A nanobody against a Halovivax colicin D immunity domain

The target, a colicin D immunity protein domain-containing protein from Halovivax, has the sequence: MSETELTRKYLELIREFIGGEMTAPEFERQYLDEFKSDRGNFPSGDAFDPYHQLFVAVDAYCSDPELRDEYDIDETELRETAAETKAQMEQRLETITGEAEDIH

The binder starts as this 114-residue nanobody: QVQLVETGGGLVQPGGSLRLSCTASGFTFGFYKMTWYRQAPGKQRELVAVIRAYGGRTNYTDSVRGRFTISRDNTKNMVYLQMNSLKPEDTAVYYCNVHHSDSWGQGTQVTVSS

Predicted structure:
């Protein structure tokens, strides 16, 4: 799977969550399933950081306020991290494809 | 296709201890936060403890905090619940699960009676 294909797959998942087509618990499960299945296929270096950042946030997400501590996050915070990750991946895609389009 | 197996339940006196164990077939725990739940007679199933995948952080409901300890061994695909200072109100069937999964094992019965 190319980096472009991988990035587009994760963007589609994130957009479904941010757009309200997917609940936070559904997003948690699907993100972790994809992250596990893509182990060994992620880009190296800084390009990996958005995927890891969102994994950590999904793992810290807790829907039950009684089980949440100072290091856990709620749905609002999860959505904020997902939006940040989305922007980073969109910029990465533009770098990959936009550089190709700018070469005349 | 996921089968969760809880063991270690039993009958104990108040103040006693039990250690519950959880494993699964067809599923590897290491990327998922894992949760113990319990269901007392006539009550809805409730969360008891959670252990995170990243960093192994744990948390508990107030009713068990300081008495119960959740732990995991990802090399053995096991999750544990050490239950100390047991009380009659801890009587329940205990289940482990991936957080928000609909797949449940049979559970293990814990009975605390004076």
């Amino acid at each position: 799977m190319s980096e472009t294909e991988l990035t587009r797959k994760y963007l589609e998942l994130i957009r479904e969550f941010i757009g309200g087509e997917m609940t936070a618990p559904e997003f948690e499960r699907q993100y972790l399933d994809e992250f596990k299945s893509d182990r060994g296929n992620f880009p190296s270096g800084d390009a990996f950081d958005p995927y890891h950042q969102l994994f950590v946030a999904v793992d810290a997400y807790c829907s039950d306020p009684e089980l949440r501590d100072e290091y856990d996050i709620d749905e609002t915070e999860l959505r904020e991290t997902a939006a940040e990750t989305k922007a980073q991946m969109e910029q990465r895609l533009e770098t990959i494809t936009g550089e190709a389009e700018d070469i005349h | 296709q996921v089968q969760l197996v809880e063991t270690g339940g039993g009958l104990v006196q108040p103040g006693g201890s039990l250690r519950l164990s959880c494993t699964a077939s067809g599923f590897t725990f290491g990327f998922y936060k894992m949760t113990w739940y319990r269901q007392a007679p006539g009550k809805q199933r409730e969360l008891v403890a959670v252990i995170r995948a990243y960093g192994g952080r744990t948390n508990y409901t107030d009713s068990v905090r300081g008495r119960f300890t959740i732990s995991r061994d990802n090399t053995k695909n096991m999750v544990y619940l050490q239950m100390n200072s047991l009380k009659p109100e801890d009587t329940a069937v205990y289940y482990c699960n991936v957080h928000h999964s609909d797949s449940w094992g049979q559970g293990t019965q814990v009975t605390v009676s004076s």

The site spans helical target residues from Pro25 to Ala60 and an acidic loop from Tyr61 to Asp72. Both chains are numbered sequentially, without antibody conventions, and all mutations are in the binder. Every structure and binding effect described here is computed, and none is measured.

The starting nanobody, which is the current lead, has no reliably modelled position on the target, so its contacts are unknown. The first mutant combines Thr28Ser and Phe31Ile in CDR1 with Tyr54Trp in CDR2. It ranks worse and also lacks a dependable pose, leaving no contacts to explain the result.

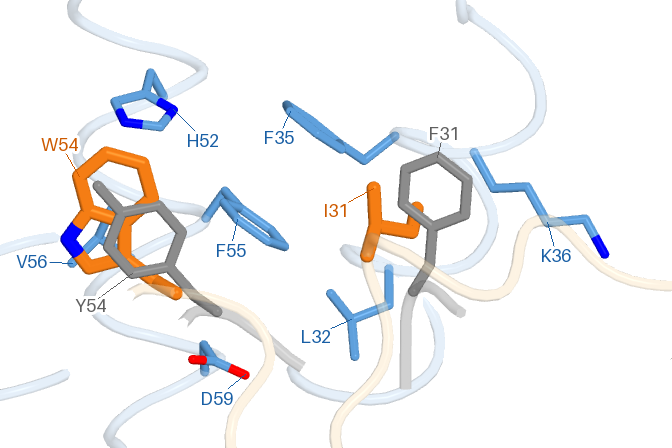
Tyr54Trp and Phe31Ile near target Leu32, Lys36 and Phe55, with old side chains in gray, new ones in orange and target residues in blue. Here and below, any dashes link polar atoms that lie close in one sampled model; the description keeps to bonds found in a majority of the models.

Tyr54Trp is next made alone, enlarging the aromatic ring. This is predicted to impair binding. Placement remains uncertain, so the cause is unclear.

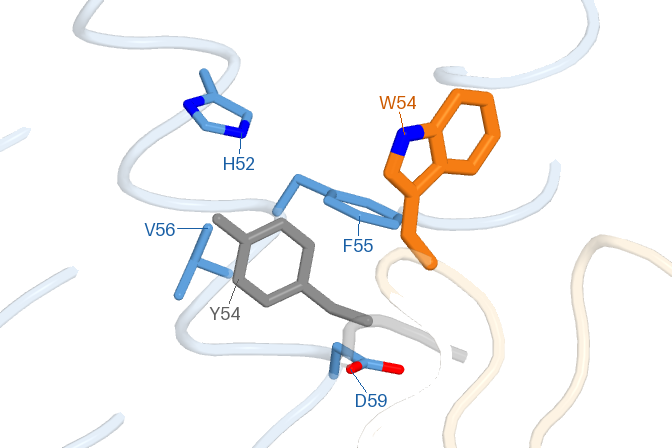
Tyr54Trp beside target His52, Phe55, Val56 and Asp59.

Another mutant of the starting sequence joins Thr28Ser and Tyr32Phe to His100Trp in CDR3. It ranks better and becomes the current lead. A defined pose appears, with Ser28 against target Lys36, Phe32 against target Arg29 and Leu32, and Trp100 against target Glu28 and Arg29. The rings plausibly cover the leucine and the hydrocarbon stems of the charged residues, though no single mutation can be credited.

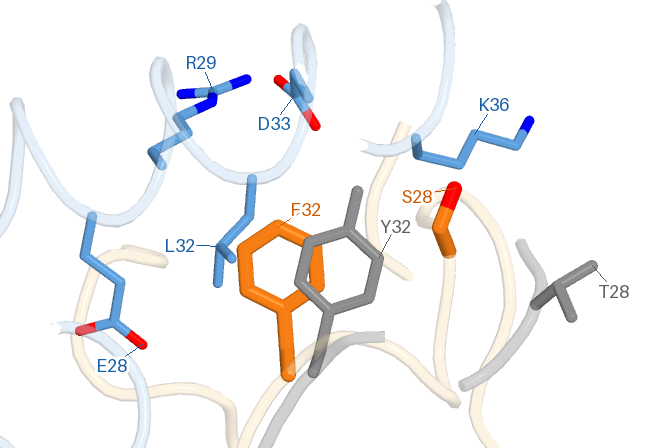
Tyr32Phe and Thr28Ser with target Arg29, Leu32 and Lys36.

Asn59Arg replaces a CDR2 residue that rests on target Leu67 and hydrogen bonds to its backbone. The mutant ranks worse. Its pose is uncertain, suggesting that in this background a positive charge near the acidic loop does not make up for the asparagine's fit.

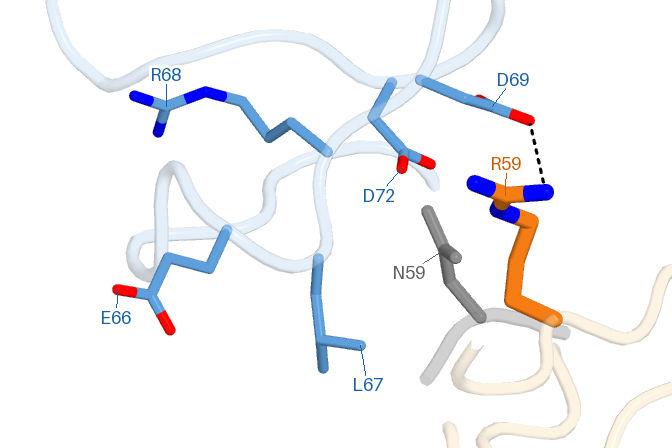
Asn59Arg near target Leu67, Asp69 and Asp72.

Binder Arg52, also in CDR2, lies against target Asp59 and forms a salt bridge with target Asp72. Arg52Trp is predicted to impair binding severely. No reliable pose survives, probably because a bulky neutral ring cannot pair with the aspartate.

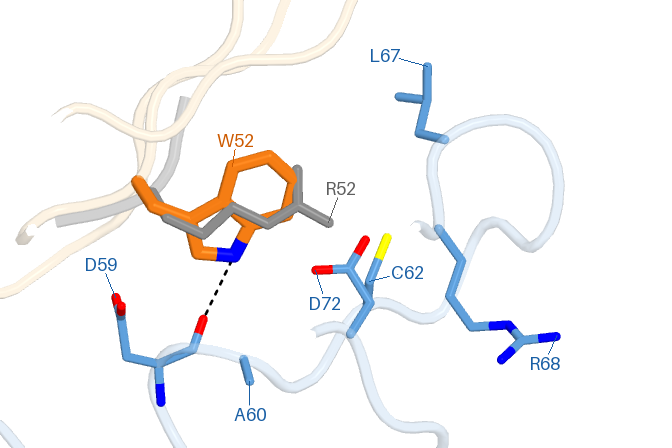
Arg52Trp among target Asp59, Ala60 and Asp72.

Phe31Ile, Tyr54Trp and Asn59Arg are then combined. In the current lead, Phe31 touches target Phe35 and Lys36, Tyr54 lies across target His52, Phe55, Val56 and Asp59, and Asn59 holds target Leu67. The combination ranks far worse. The model cannot place it, and the contacts offer no way to divide the blame.

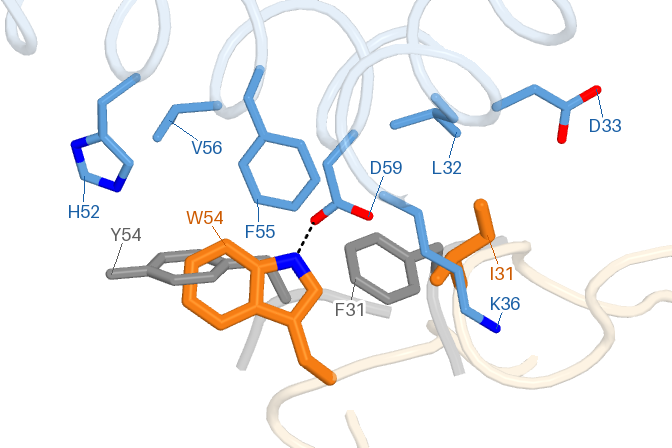
Tyr54Trp and Phe31Ile with target Leu32, Lys36, His52 and Phe55.

Phe31Ile alone exchanges the ring beside target Phe35 and Lys36 for a smaller, branched side chain. It is predicted to improve binding and is carried forward. Ile31 keeps the lysine contact and reaches target Leu32 and Phe55, while binder Asn59 gains a hydrogen bond to target Asp72. Isoleucine seems to fit this hydrophobic patch more closely.

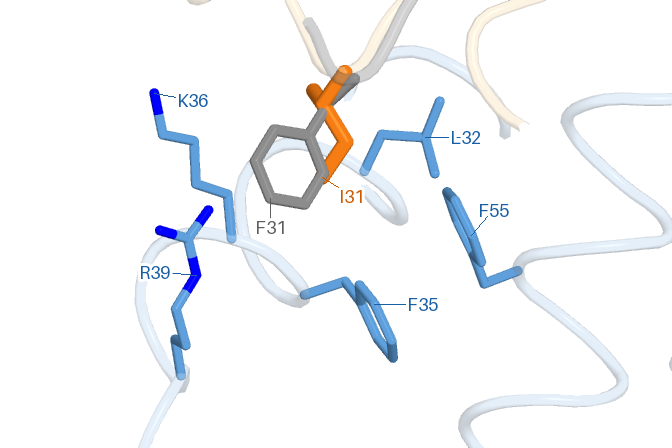
Phe31Ile among target Leu32, Phe35, Lys36 and Phe55.

Tyr54Trp, Gly55Arg and Asn59Arg now alter CDR2 together. Tyr54 covers the patch around target Phe55, Gly55 has no consistent partner, and Asn59 meets target Leu67 and Asp72. This mutant ranks better and becomes the current lead. Trp54 keeps most of the tyrosine's contacts, including a backbone hydrogen bond to target Asp59. Arg59 lies along target Leu67 and forms a salt bridge with target Asp69, and binder Arg52 adds a hydrogen bond to the backbone of target Ala60.

Only Gly55Arg separates this sequence from the poorly ranked Phe31Ile, Tyr54Trp and Asn59Arg mutant, yet Arg55 makes no lasting contact. The contacts do not explain its effect. It may shape the loop or add general attraction to an acidic surface.

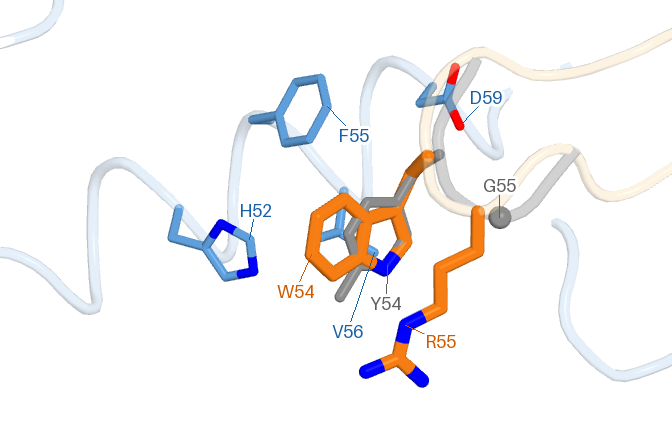
Tyr54Trp and Gly55Arg near target His52, Phe55, Val56 and Asp59.

Arg59Asn, His99Asn and Trp100Asn replace the partner of target Asp69 and two CDR3 residues. His99 hydrogen bonds to target Glu28 and touches target Tyr61, while Trp100 covers target Pro25, Glu28 and Arg29. The mutant ranks far worse. Its pose is undefined, perhaps because small amides supply neither the charge nor the ring surfaces removed.

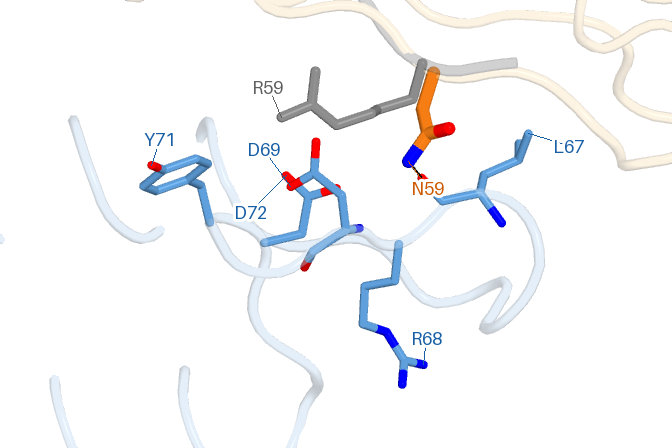
Arg59Asn beside target Leu67, Asp69 and Asp72.

Val50Asp changes a CDR2 residue that only grazes target Leu67. Binding is predicted to suffer greatly, and the pose becomes uncertain. A likely reason is that a carboxylate is poorly accommodated beside a leucine and close to an acidic loop.

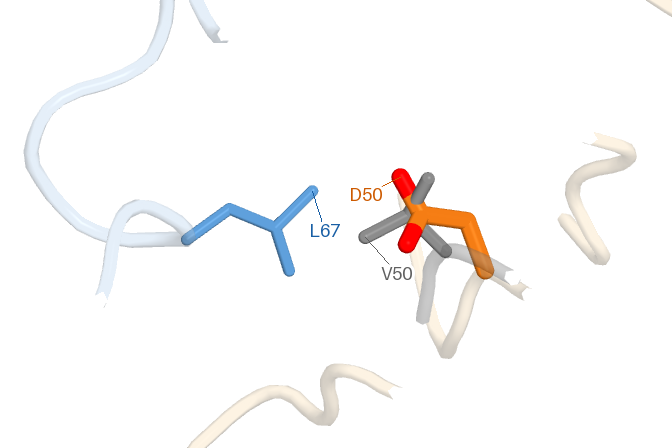
Val50Asp next to target Leu67.

Arg59Lys keeps the positive charge of the residue that meets target Leu67 and Asp69. It ranks far worse. Lys59 pairs with target Asp72 instead, binder Arg57 loses its own salt bridge to that aspartate, and binder Thr61 leaves target Glu66. New contacts from binder Leu47 and Arg52 evidently do not compensate. Arginine's reach and flat guanidinium group appear to matter as well as its charge.

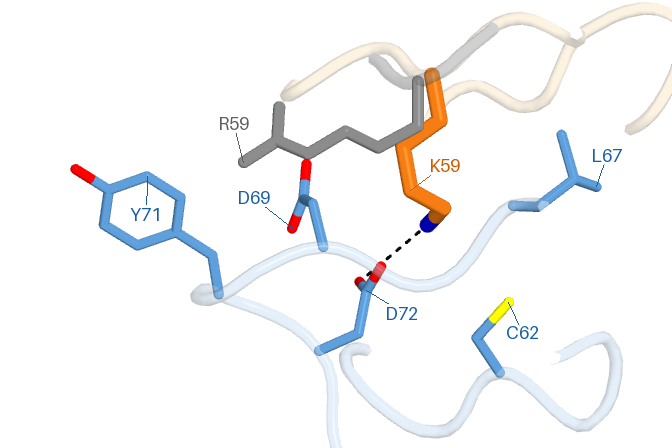
Arg59Lys with target Leu67, Asp69 and Asp72.

Ser28Thr, Arg52Ser and Arg59Phe change the neighbour of target Lys36 and the partners of target Asp72 and Asp69. A large loss of binding is predicted. No dependable pose remains, plausibly because two salt bridges are removed at once.

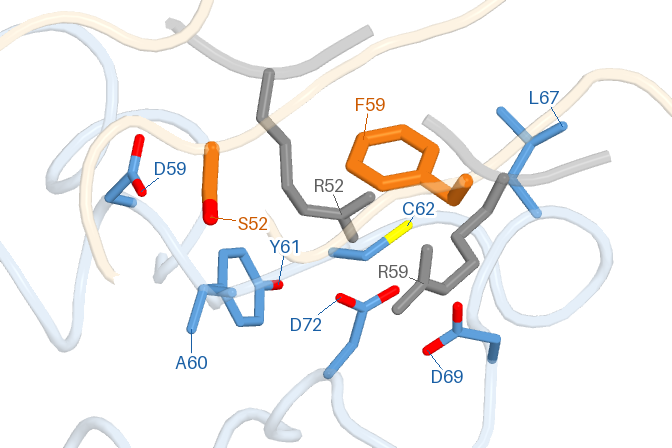
Arg59Phe and Arg52Ser near target Asp59, Leu67, Asp69 and Asp72.

Lys33Ala is combined with Trp54Tyr and Trp100Asp. Lys33, in CDR1, forms a salt bridge with target Glu28 and hydrogen bonds to the backbone of target Val58 and Tyr61, while the tryptophans cover the patches around target Phe55 and Pro25. This mutant ranks far worse and cannot be placed reliably. Tyr54 served in earlier leads, so suspicion falls on the lost lysine and on an acid introduced near target Glu28.

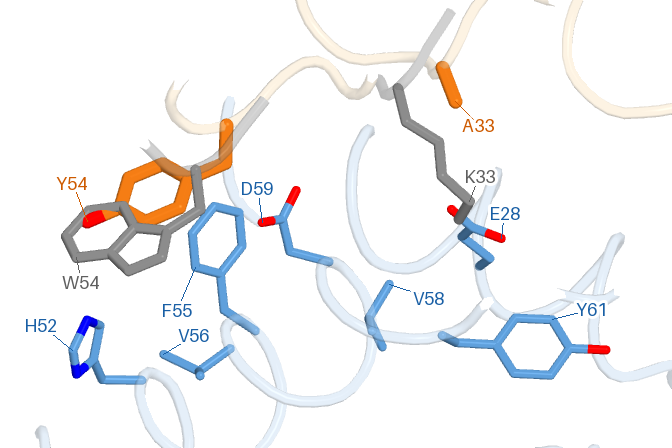
Trp54Tyr and Lys33Ala with target Glu28, Phe55, Val58 and Tyr61.

Ser28Gln, Val50Thr and Arg52Lys alter the residues beside target Lys36, Leu67 and Asp72, respectively. Arg52 also bonds to the backbone of target Asp59 and Ala60. The mutations are predicted to impair binding sharply, and the pose is unresolved. Lysine may be unable to serve all of arginine's partners, although the other changes could contribute.

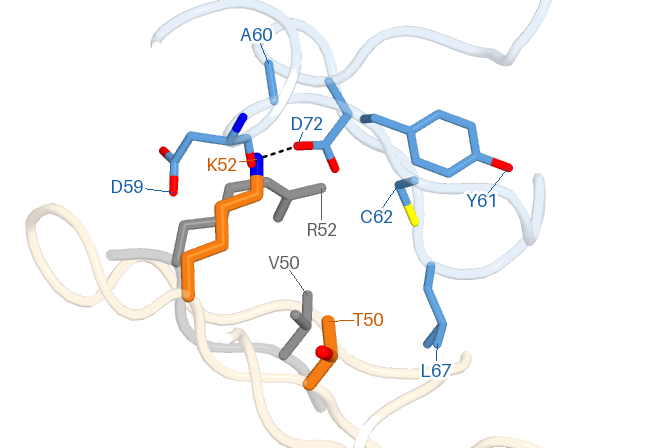
Arg52Lys and Val50Thr near target Asp59, Ala60, Leu67 and Asp72.

Lys33His changes only the residue linking target Glu28 to the backbone of target Val58 and Tyr61. It ranks far worse, with no settled pose. Histidine is shorter and mostly neutral, so like alanine it probably cannot maintain that network.

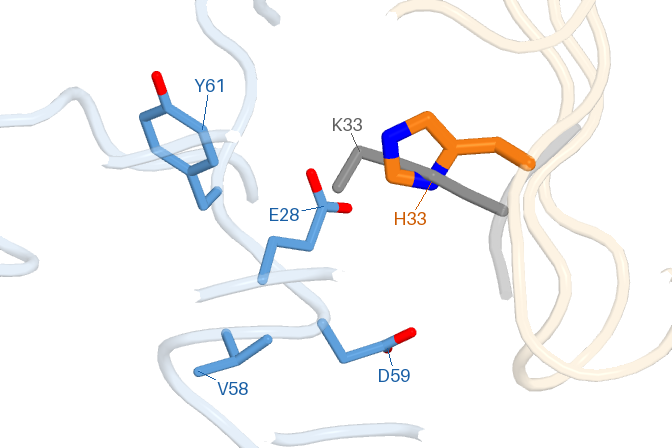
Lys33His among target Glu28, Val58 and Tyr61.

Ile31Val, Arg52His and Arg59Asp trim the residue touching target Leu32, Lys36 and Phe55 and replace the arginines paired with target Asp72 and Asp69. Predicted binding is much weaker. Val31 no longer reaches target Phe55, His52 keeps a backbone bond to target Asp59 but makes no salt bridge, and the binder's new Asp59 sits near target Asp69 and Asp72. Repulsion and lost packing probably both contribute.

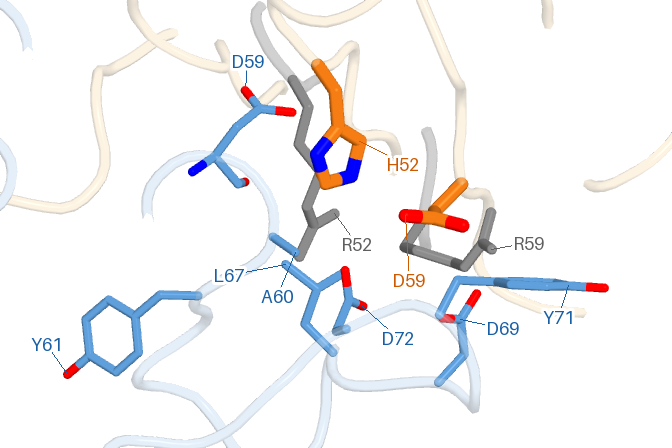
Arg52His and Arg59Asp with target Asp59, Asp69 and Asp72.

Arg59Asn, His99Ile and Trp100Asn replace the residues on target Asp69, Tyr61 and Pro25, the latter two also touching target Glu28. The mutant ranks far worse. Unlike its Asn99 counterpart it retains a pose, but Asn59 merely brushes the loop, Ile99 touches target Glu28 without a hydrogen bond, and Asn100 contacts only target Pro25. Thinner contact at both ends of the site is the likely cost.

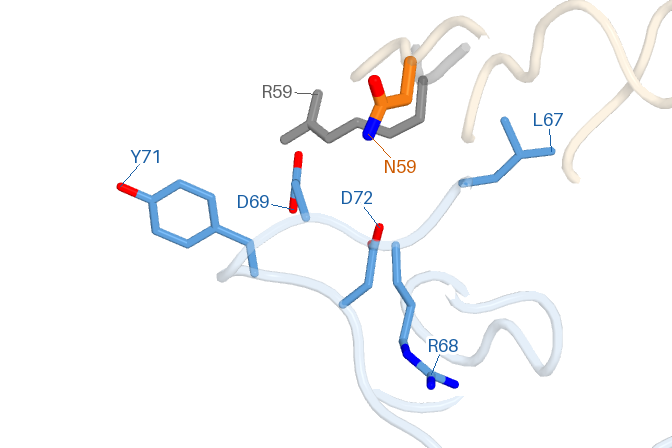
Arg59Asn beside target Leu67, Arg68 and Asp69.

The best design carries Thr28Ser, Phe31Ile, Tyr32Phe, Tyr54Trp, Gly55Arg, Asn59Arg and His100Trp. It ranks far better than the start and has a confidently modelled interface. Its sequence is: QVQLVETGGGLVQPGGSLRLSCTASGFSFGIFKMTWYRQAPGKQRELVAVIRAWRGRTRYTDSVRGRFTISRDNTKNMVYLQMNSLKPEDTAVYYCNVHWSDSWGQGTQVTVSS

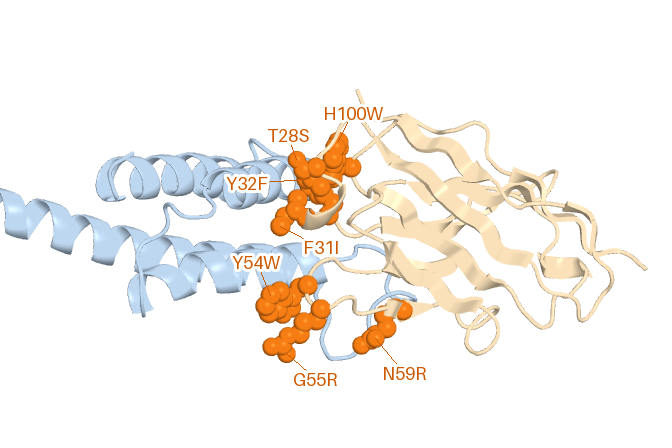
The final complex, with the target in pale blue, the binder in pale orange and side chains that differ from the start as orange spheres.

The predictions favor a binder that pairs the target's acids with long basic side chains: Lys33 for target Glu28, Arg52 and Arg57 for target Asp72, and Arg59 for target Asp69. Arginine at 59 is favored in the company of Trp54 and Arg55. On the helices, the models favor branched Ile31 between target Leu32 and Phe55, aromatic rings at binder positions 32, 54 and 100, and a hydrogen-bonding His99, though these rings are mostly judged in combination.

The predictions disfavor acids facing the acidic loop, even at the lightly contacting position 50, and neutral replacements for Lys33 or Arg52. They also disfavor lysine in place of Arg59, so the shape of a basic side chain deserves as much attention as its charge.